Mutating a nanobody against Hsp15

The target is heat shock protein Hsp15 from Parvularculaceae: MTHLPLAARVAPAPPPATQRIDKWLWCARIFRTRTLATKIVAEGSMRLTRGGDTMRVDKPSCLVRPGDRIAFLVGGRLRVLEVRACGLRRGPAREAALLYVDRSPQPASPLNSGKEAPCSRS

The starting nanobody, numbered sequentially like the target: EVQLQASGGGLVQAGGSLRLSCAASGSNLDIIIMAWYRQSPGKERELVAKSRGKKKYPADSVKGRFTISNDAAKNTVDLQMNSLKPEDTAVYYCNALQLLDVDGQYRVEPVWGQGTQVTVSS

Predicted structure:
Amino acid sequence: MTHLPLAARVAPAPPPATQRIDKWLWCARIFRTRTLATKIVAEGSMRLTRGGDTMRVDKPSCLVRPGDRIAFLVGGRLRVLEVRACGLRRGPAREAALLYVDRSPQPASPLNSGKEAPCSRS
Amino acid sequence: EVQLQASGGGLVQAGGSLRLSCAASGSNLDIIIMAWYRQSPGKERELVAKSRGKKKYPADSVKGRFTISNDAAKNTVDLQMNSLKPEDTAVYYCNALQLLDVDGQYRVEPVWGQGTQVTVSS
């Protein structure tokens, strides 16, 4: 005999296989608003790596899928996120963190720490 | 590997104009940001303008007088300097932030050009 709640008896819809990058970034809580995510993608400074090939991303409608790696600069830091799942919604932070693996370098490694910023000349 | 070649400096009278040009060369280039910095004697190096994708960010001190432009296909960035003042006298440096993929580890590496002198006489 089972006493599962009704909600548990209805299998949740599977997450989508692909998702617009702007929505994904918002669902993953990388950007606070969807409008900001759309704007940042449109700037054309993001890169997407899939199957060893890296491409420029400048369309917010570009689709991402599990296994993709997204690289971009924000606040002077390089962020590198490997997509693990598409988001059904923008949920709380613990749920959002499950959508990706953070592969960003150490806290803004001093931009290749063995290479100090050039002195005042060259 | 990656090298930046800057040109266009020189001596000019106050009120005049100069155009600086910078070209990146090397194999497997993936430049996210190109920028111009300058350094006057006794002062710290300061950002003059940067180009990130389609967006241009002139520093407040030169807004309205200097215009940065780029050609992403050629990996070049130019700085058009109008209404020059003696205070603009400095060594100008081109800078690029290159995205590197080393065995799936992304890094951002700064590359600096040799400076070009700009001297504005009164």

All structures and binding outcomes here are computed predictions, with no experiment behind them.

1. Problem: Is any binding penalty predicted from Gly104Asn/Tyr106Arg/Arg107Pro in the nanobody's CDR3? Solution: Yes, a large one, so the starting design remains the incumbent, the best so far. Tyr106 hydrogen-bonds to target Thr49 and Thr54 and rests on Ala71 and Val80, while the Gly104 backbone bonds to target Arg69. The mutant cannot be placed reliably. Losing the ring or constraining the loop could each be responsible.

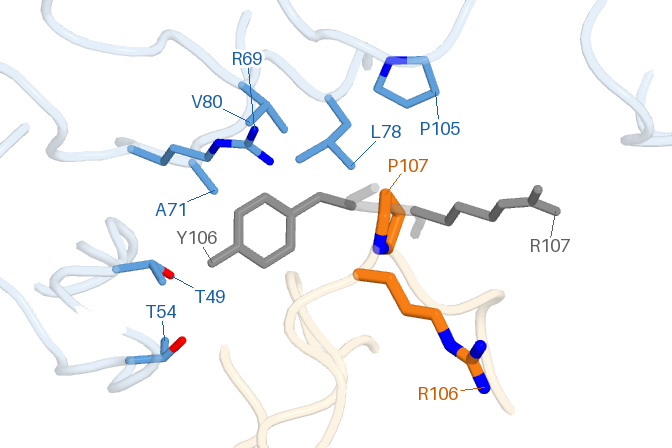
Tyr106Arg/Arg107Pro near target Thr49, Thr54, Ala71 and Val80, with old side chains gray, new ones orange and target residues blue. These views use one predicted model apiece and draw its polar contacts as dashes; the text follows the consensus of the predictions, so the two can differ.

2. Problem: What would you expect Asp30Tyr/Pro110Met, in CDR1 and CDR3, to do to binding? Solution: Probably weaken it, and the incumbent stays. Tyr30 leans on target Thr54 but gives up the aspartate's salt bridge to Arg47. Met110 loses the proline's contact with target Leu111. Either loss may contribute.

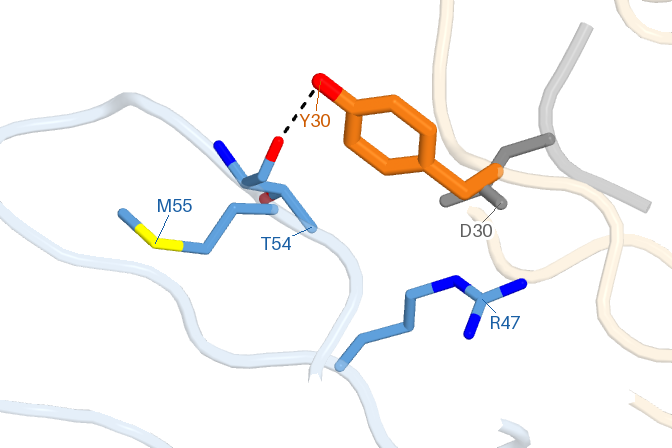
Asp30Tyr with target Arg47, Thr54 and Met55.

3. Problem: Does Leu29Asp/Asp101Asn, in CDR1 and CDR3, make a weaker predicted binder? Solution: No, a stronger one, which becomes the incumbent. Neither original residue had a lasting contact. Now the Asp29 backbone bonds to target Arg47, and Asn101's amide bonds to target Thr49 and Thr54. The nanobody shifts, bringing Tyr106 against Arg47, while Asp30 and Ile31 lose their bonds to it. The new polar contacts plausibly outweigh those losses.

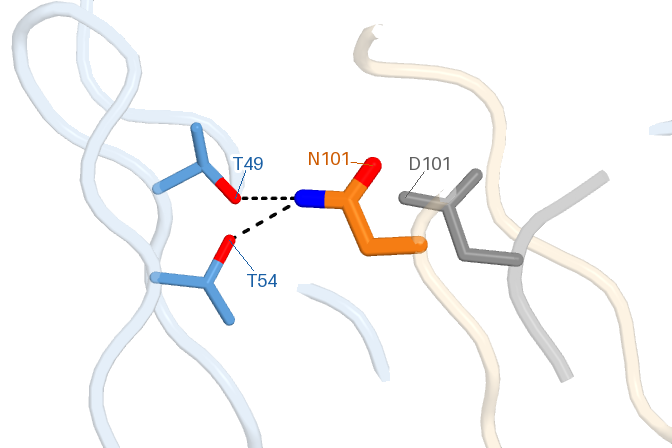
Asp101Asn with target Thr49 and Thr54.

4. Problem: Does Arg52Ile/Tyr57Thr in CDR2 carry a predicted binding penalty? Solution: Yes, and the incumbent stands. Arg52 forms a salt bridge with target Glu43, on a helix, and bonds to the target's Leu73 backbone. Tyr57 also bonds to Glu43. Ile52 only packs against target Ser45, and Thr57 makes no stable contact. The shorter side chains apparently leave the acid without these partners and offer little in exchange.

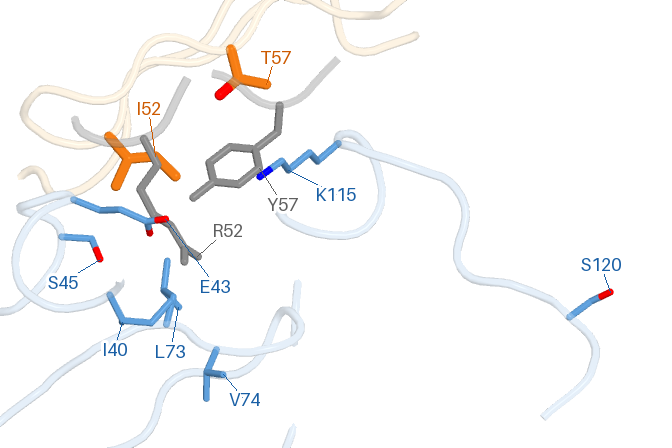
Arg52Ile/Tyr57Thr near target Glu43, Ser45 and Leu73.

5. Problem: How would you expect Ile31Glu/Tyr106Val, in CDR1 and CDR3, to affect binding? Solution: Probably weaken it greatly, so neither mutation is kept. No dependable pose emerges. Ile31 only grazes target Arg47, whereas Tyr106 covers target Arg47, Thr49, Ala71 and Val80 and bonds to Thr49. Valine lacks that reach and the hydroxyl, making it the likelier cause, though Glu31 may contribute.

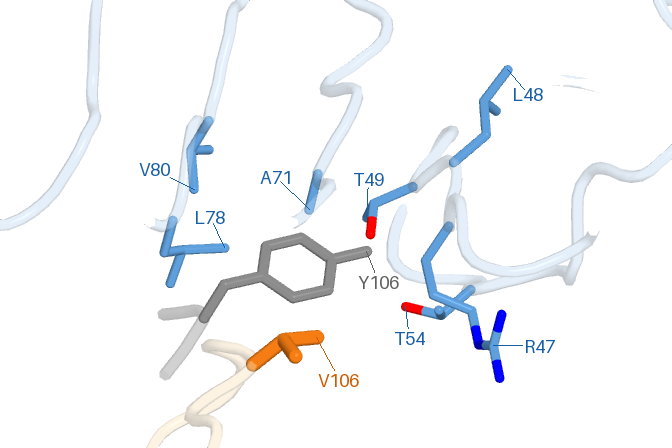
Tyr106Val, overlaid on the earlier pose, with target Arg47, Thr49, Ala71 and Val80.

6. Problem: Is the nanobody predicted to bind more weakly with Arg52Leu/Tyr57Arg in CDR2? Solution: Yes, and the incumbent holds. Leu52 merely brushes target Glu43 and Ser45, losing the arginine's polar bonds. Arg57 could in principle pair with Glu43 but finds no regular partner, which suggests that positive charge needs the right placement.

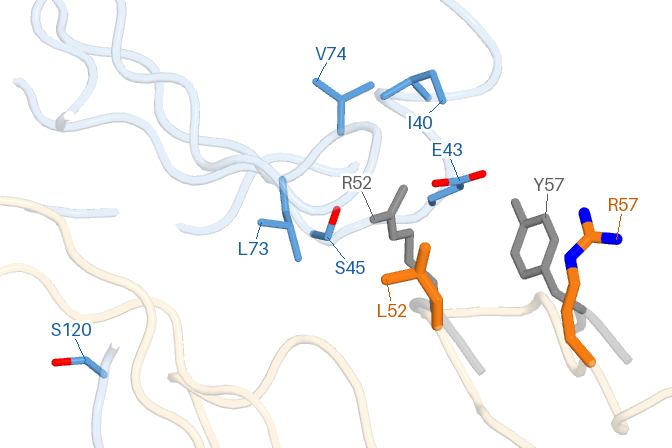
Arg52Leu/Tyr57Arg near target Glu43, Ser45 and Leu73.

7. Problem: Any predicted cost to binding from Ala59Met/Tyr106Arg, in CDR2 and CDR3? Solution: Yes, a heavy one, and the mutant is dropped. Its position on the target is uncertain. Ala59 has no persistent contact to lose, so suspicion falls on Arg106, which replaces a well-packed ring with a positive charge near target Arg47.

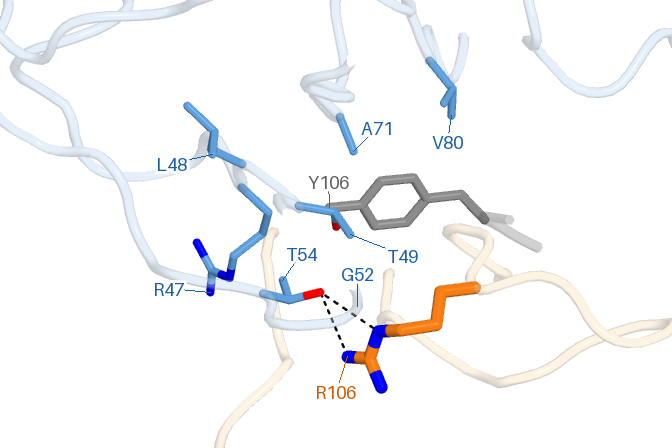
Tyr106Arg with target Arg47, Thr49, Ala71 and Val80.

8. Problem: What do you expect of binding after Ile32Leu/Val108Thr, in CDR1 and CDR3? Solution: It probably strengthens, giving a new incumbent. Leu32 keeps target Leu73 but leaves Ser45, and Thr108, shaped much like valine, keeps target Leu78. The pose moves: Ile33 meets Leu73, and the Ile31 and Lys54 backbones bond to target Arg47 and Glu43, respectively. Arg52 and Tyr57 release Glu43, so their bonds to it are dispensable here. The gain may come from this overall reseating.

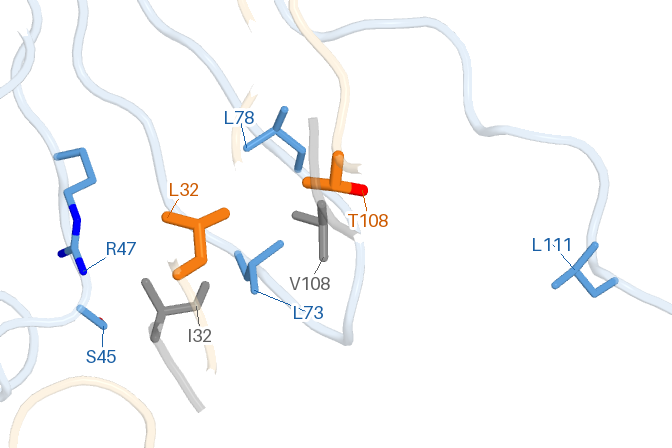
Ile32Leu/Val108Thr with target Ser45, Leu73 and Leu78.

9. Problem: Does Gly53Leu/Arg107Tyr, in CDR2 and CDR3, weaken predicted binding? Solution: Yes, greatly, and the incumbent is retained. Gly53 skims target Glu43, Gly44 and Ser45, and Arg107 skims target Leu78. Leu53 now presses on Gly44 and Tyr107 on target Pro105, but the nanobody shifts. Lys54 stops packing against Glu43, and Tyr106 trades its bond to target Arg69 for one to Thr49. A side chain at 53 may disturb the fit of CDR2.

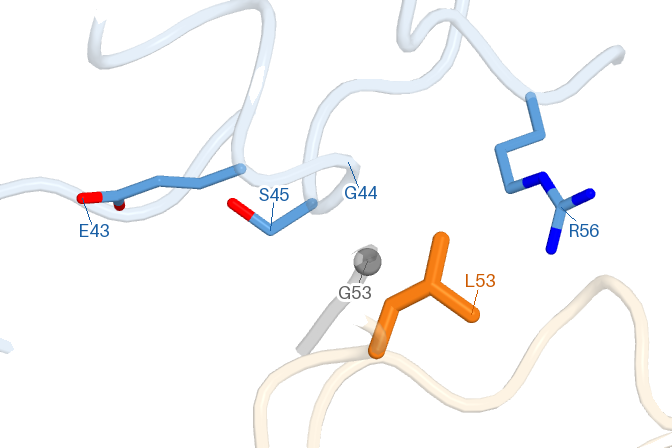
Gly53Leu with target Glu43, Gly44 and Ser45.

10. Problem: Would Asn28Asp/Asp29Val in CDR1 incur a predicted binding penalty? Solution: Yes, a severe one, leaving the incumbent in place. Asn28 lightly touches target Arg47 and Arg56, while Asp29 bonds to Arg47 through its backbone and lies against target Met55. The mutant has no trustworthy pose. Valine retains the backbone groups, so the contacts alone do not explain this, though moving the acid may reshape the loop.

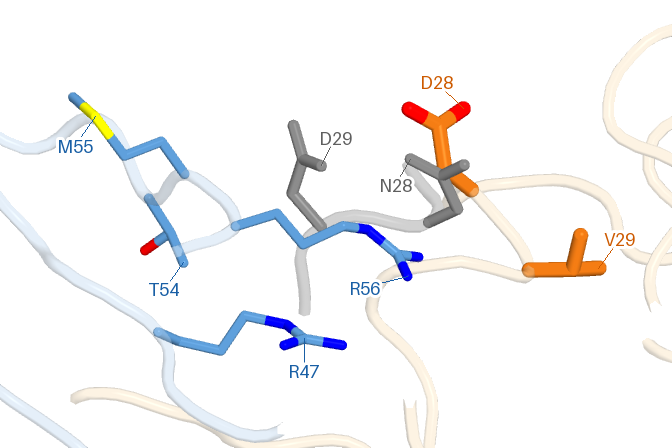
Asn28Asp/Asp29Val, overlaid on the earlier pose, with target Arg47, Met55 and Arg56.

11. Problem: What, if anything, should Lys55Arg/Pro58Tyr/Asn101Ile, in CDR2 and CDR3, do to binding? Solution: Probably next to nothing, so the incumbent continues. Arg55 packs against target Glu43 as lysine does, and nanobody position 58 stays out of steady contact. Asn101 has already lost its bonds in the incumbent, so Ile101, just brushing target Thr49 and Thr54, seems to sacrifice little.

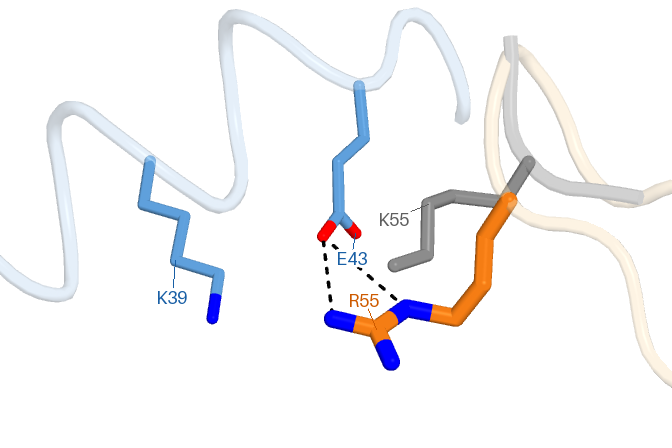
Lys55Arg with target Lys39 and Glu43.

12. Problem: Does Gly53Asp/Tyr106Met, in CDR2 and CDR3, make a weaker predicted binder? Solution: Yes, far weaker, and it is discarded. Met106 still packs against target Arg69 and Val80 and adds Thr49, but loses tyrosine's hydrogen bond to Arg69. Asp53 finds no partner, and neighboring Lys54 loses hold of target Glu43, perhaps because the two acids repel. Either mutation could be responsible.

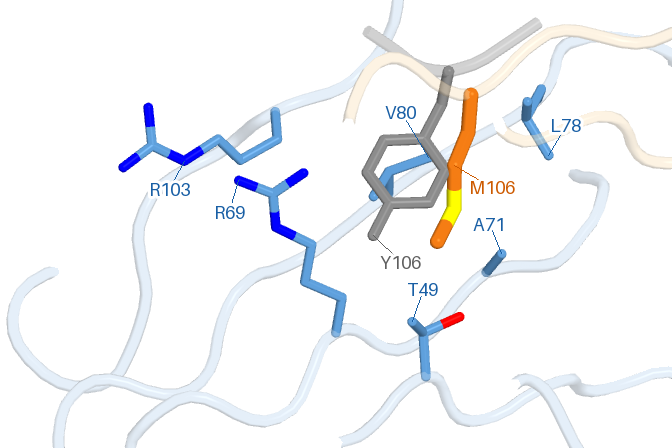
Tyr106Met with target Thr49, Arg69 and Val80.

13. Problem: Any predicted binding penalty from Asn28Val/Ile33Gln/Lys55Arg, in CDR1 and CDR2? Solution: None; it brings a bonus and becomes the incumbent. Target Arg56, which Asn28 only grazed, now bonds to the Val28 backbone and to the nanobody's framework at Ala72 and Asn75. Gln33 preserves packing against target Leu73, and Arg55 adds a salt bridge to target Glu43. These polar links plausibly explain the gain, but Arg55 formed no such bridge in mutant 11, so its effect seems to depend on context.

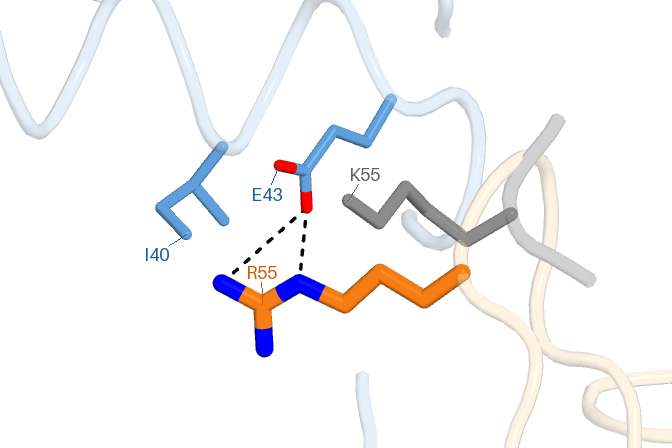
Lys55Arg with target Ile40 and Glu43.

14. Problem: What effect on binding would you expect from Gln33Met/Gly53Tyr, in CDR1 and CDR2? Solution: Probably a sharp weakening, so the incumbent stays. Met33 meets target Leu73 as glutamine does. Tyr53 goes beyond glycine's light touch, packing on target Gly44 and bonding to target Asp58. However, target Arg56 loses its links to the nanobody's Val28, Asp29 and Ala72. The added bulk may pry that network apart.

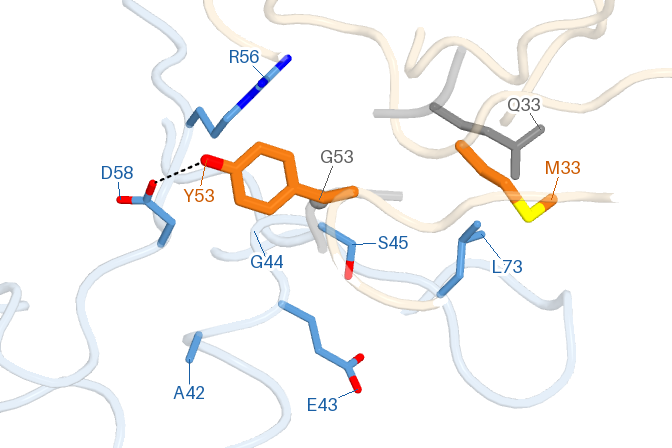
Gln33Met/Gly53Tyr with target Gly44, Arg56, Asp58 and Leu73.

15. Problem: Is Val28Tyr/Leu99Trp, in CDR1 and CDR3, a weaker binder by prediction? Solution: Yes, and it is not kept. Tyr28 loses the backbone bond to target Arg56. Trp99 keeps leucine's contacts with target Ala71 and Leu78 and adds Arg47, but Tyr106 no longer packs against target Arg69. The larger rings may displace more useful contacts than they add.

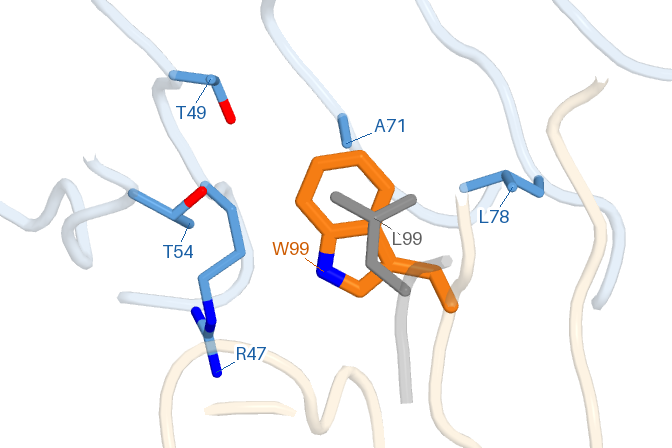
Leu99Trp with target Arg47, Ala71 and Leu78.

16. Problem: Does predicted binding pay a penalty for Asp29Trp/Tyr106Asp, in CDR1 and CDR3? Solution: It does, and the incumbent stands. Trp29 keeps the backbone bond to target Arg47 but only packs against Arg56, where aspartate forms a salt bridge. Asp106 gains a salt bridge to target Arg69 and still touches Val80, yet loses the ring's packing against Arg69 and Arg103. The new charge pair apparently cannot repay both losses.

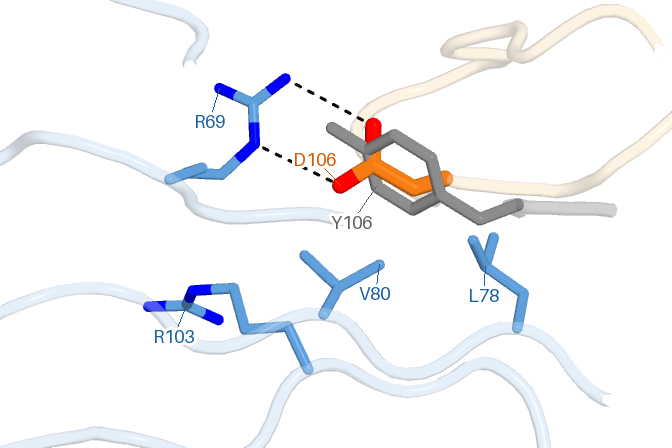
Tyr106Asp with target Arg69, Val80 and Arg103.

17. Problem: How should binding respond to Val28Asn/Arg55Pro/Arg107Gln, one in each CDR? Solution: It probably weakens greatly, and the incumbent remains. Asn28 loses the backbone bond to target Arg56, and Pro55 loses all steady contact with target Glu43. Gln107, like arginine, only skims target Leu78 and Pro105. As the pose shifts, Asp29 lets go of Arg56 and Lys54 of Glu43. Loosening both polar sites together is the likely cause.

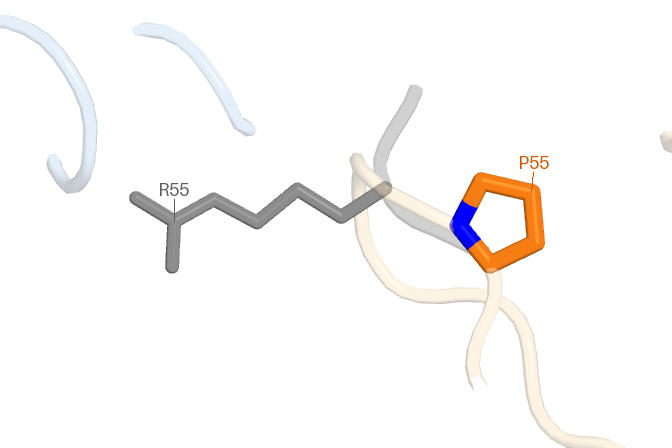
Arg55Pro, with the earlier binder overlaid on the new pose and no target residue near enough to draw.

The best design is mutant 13, which carries Asn28Val/Leu29Asp/Ile32Leu/Ile33Gln/Lys55Arg/Asp101Asn/Val108Thr. It has a confidently modelled interface and is predicted to bind far better than the starting nanobody.

Its sequence is: EVQLQASGGGLVQAGGSLRLSCAASGSVDDILQMAWYRQSPGKERELVAKSRGKRKYPADSVKGRFTISNDAAKNTVDLQMNSLKPEDTAVYYCNALQLLNVDGQYRTEPVWGQGTQVTVSS

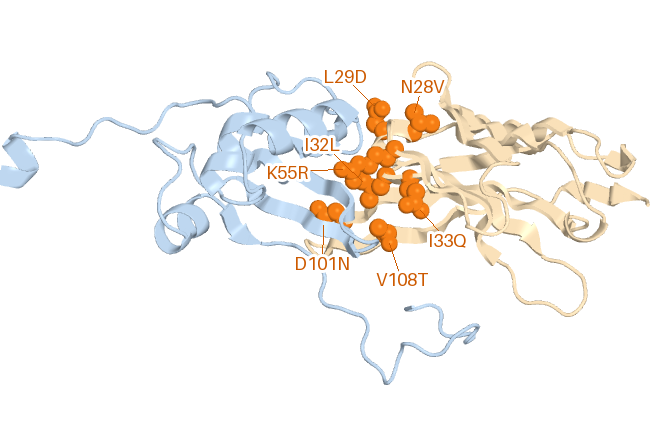
The whole final complex, with the target pale blue, the nanobody pale orange and side chains that differ from the start as orange spheres.

The predictions favor polar partners for the target's charged residues. Target Arg47 and Arg56 are held by the CDR1 backbone at 28, 29 and 31, with an acid at 29 and the framework also engaging Arg56. Target Glu43 suits long, basic side chains, Lys54 and Arg55. Between these sites, medium-sized residues at nanobody positions 32, 33, 99 and 108, along with Arg52, cover target Leu73, Ala71 and Leu78. Tyrosine is favored at 106, where it combines a hydrogen bond to target Arg69 with packing against Arg69, Val80 and Arg103.

The predictions disfavor replacing Tyr106, giving position 53 a side chain, making 29 or 52 hydrophobic, and placing large rings at 28 or 99 or proline at 55. Every mutation came with at least one other, so these are inferred patterns rather than isolated effects.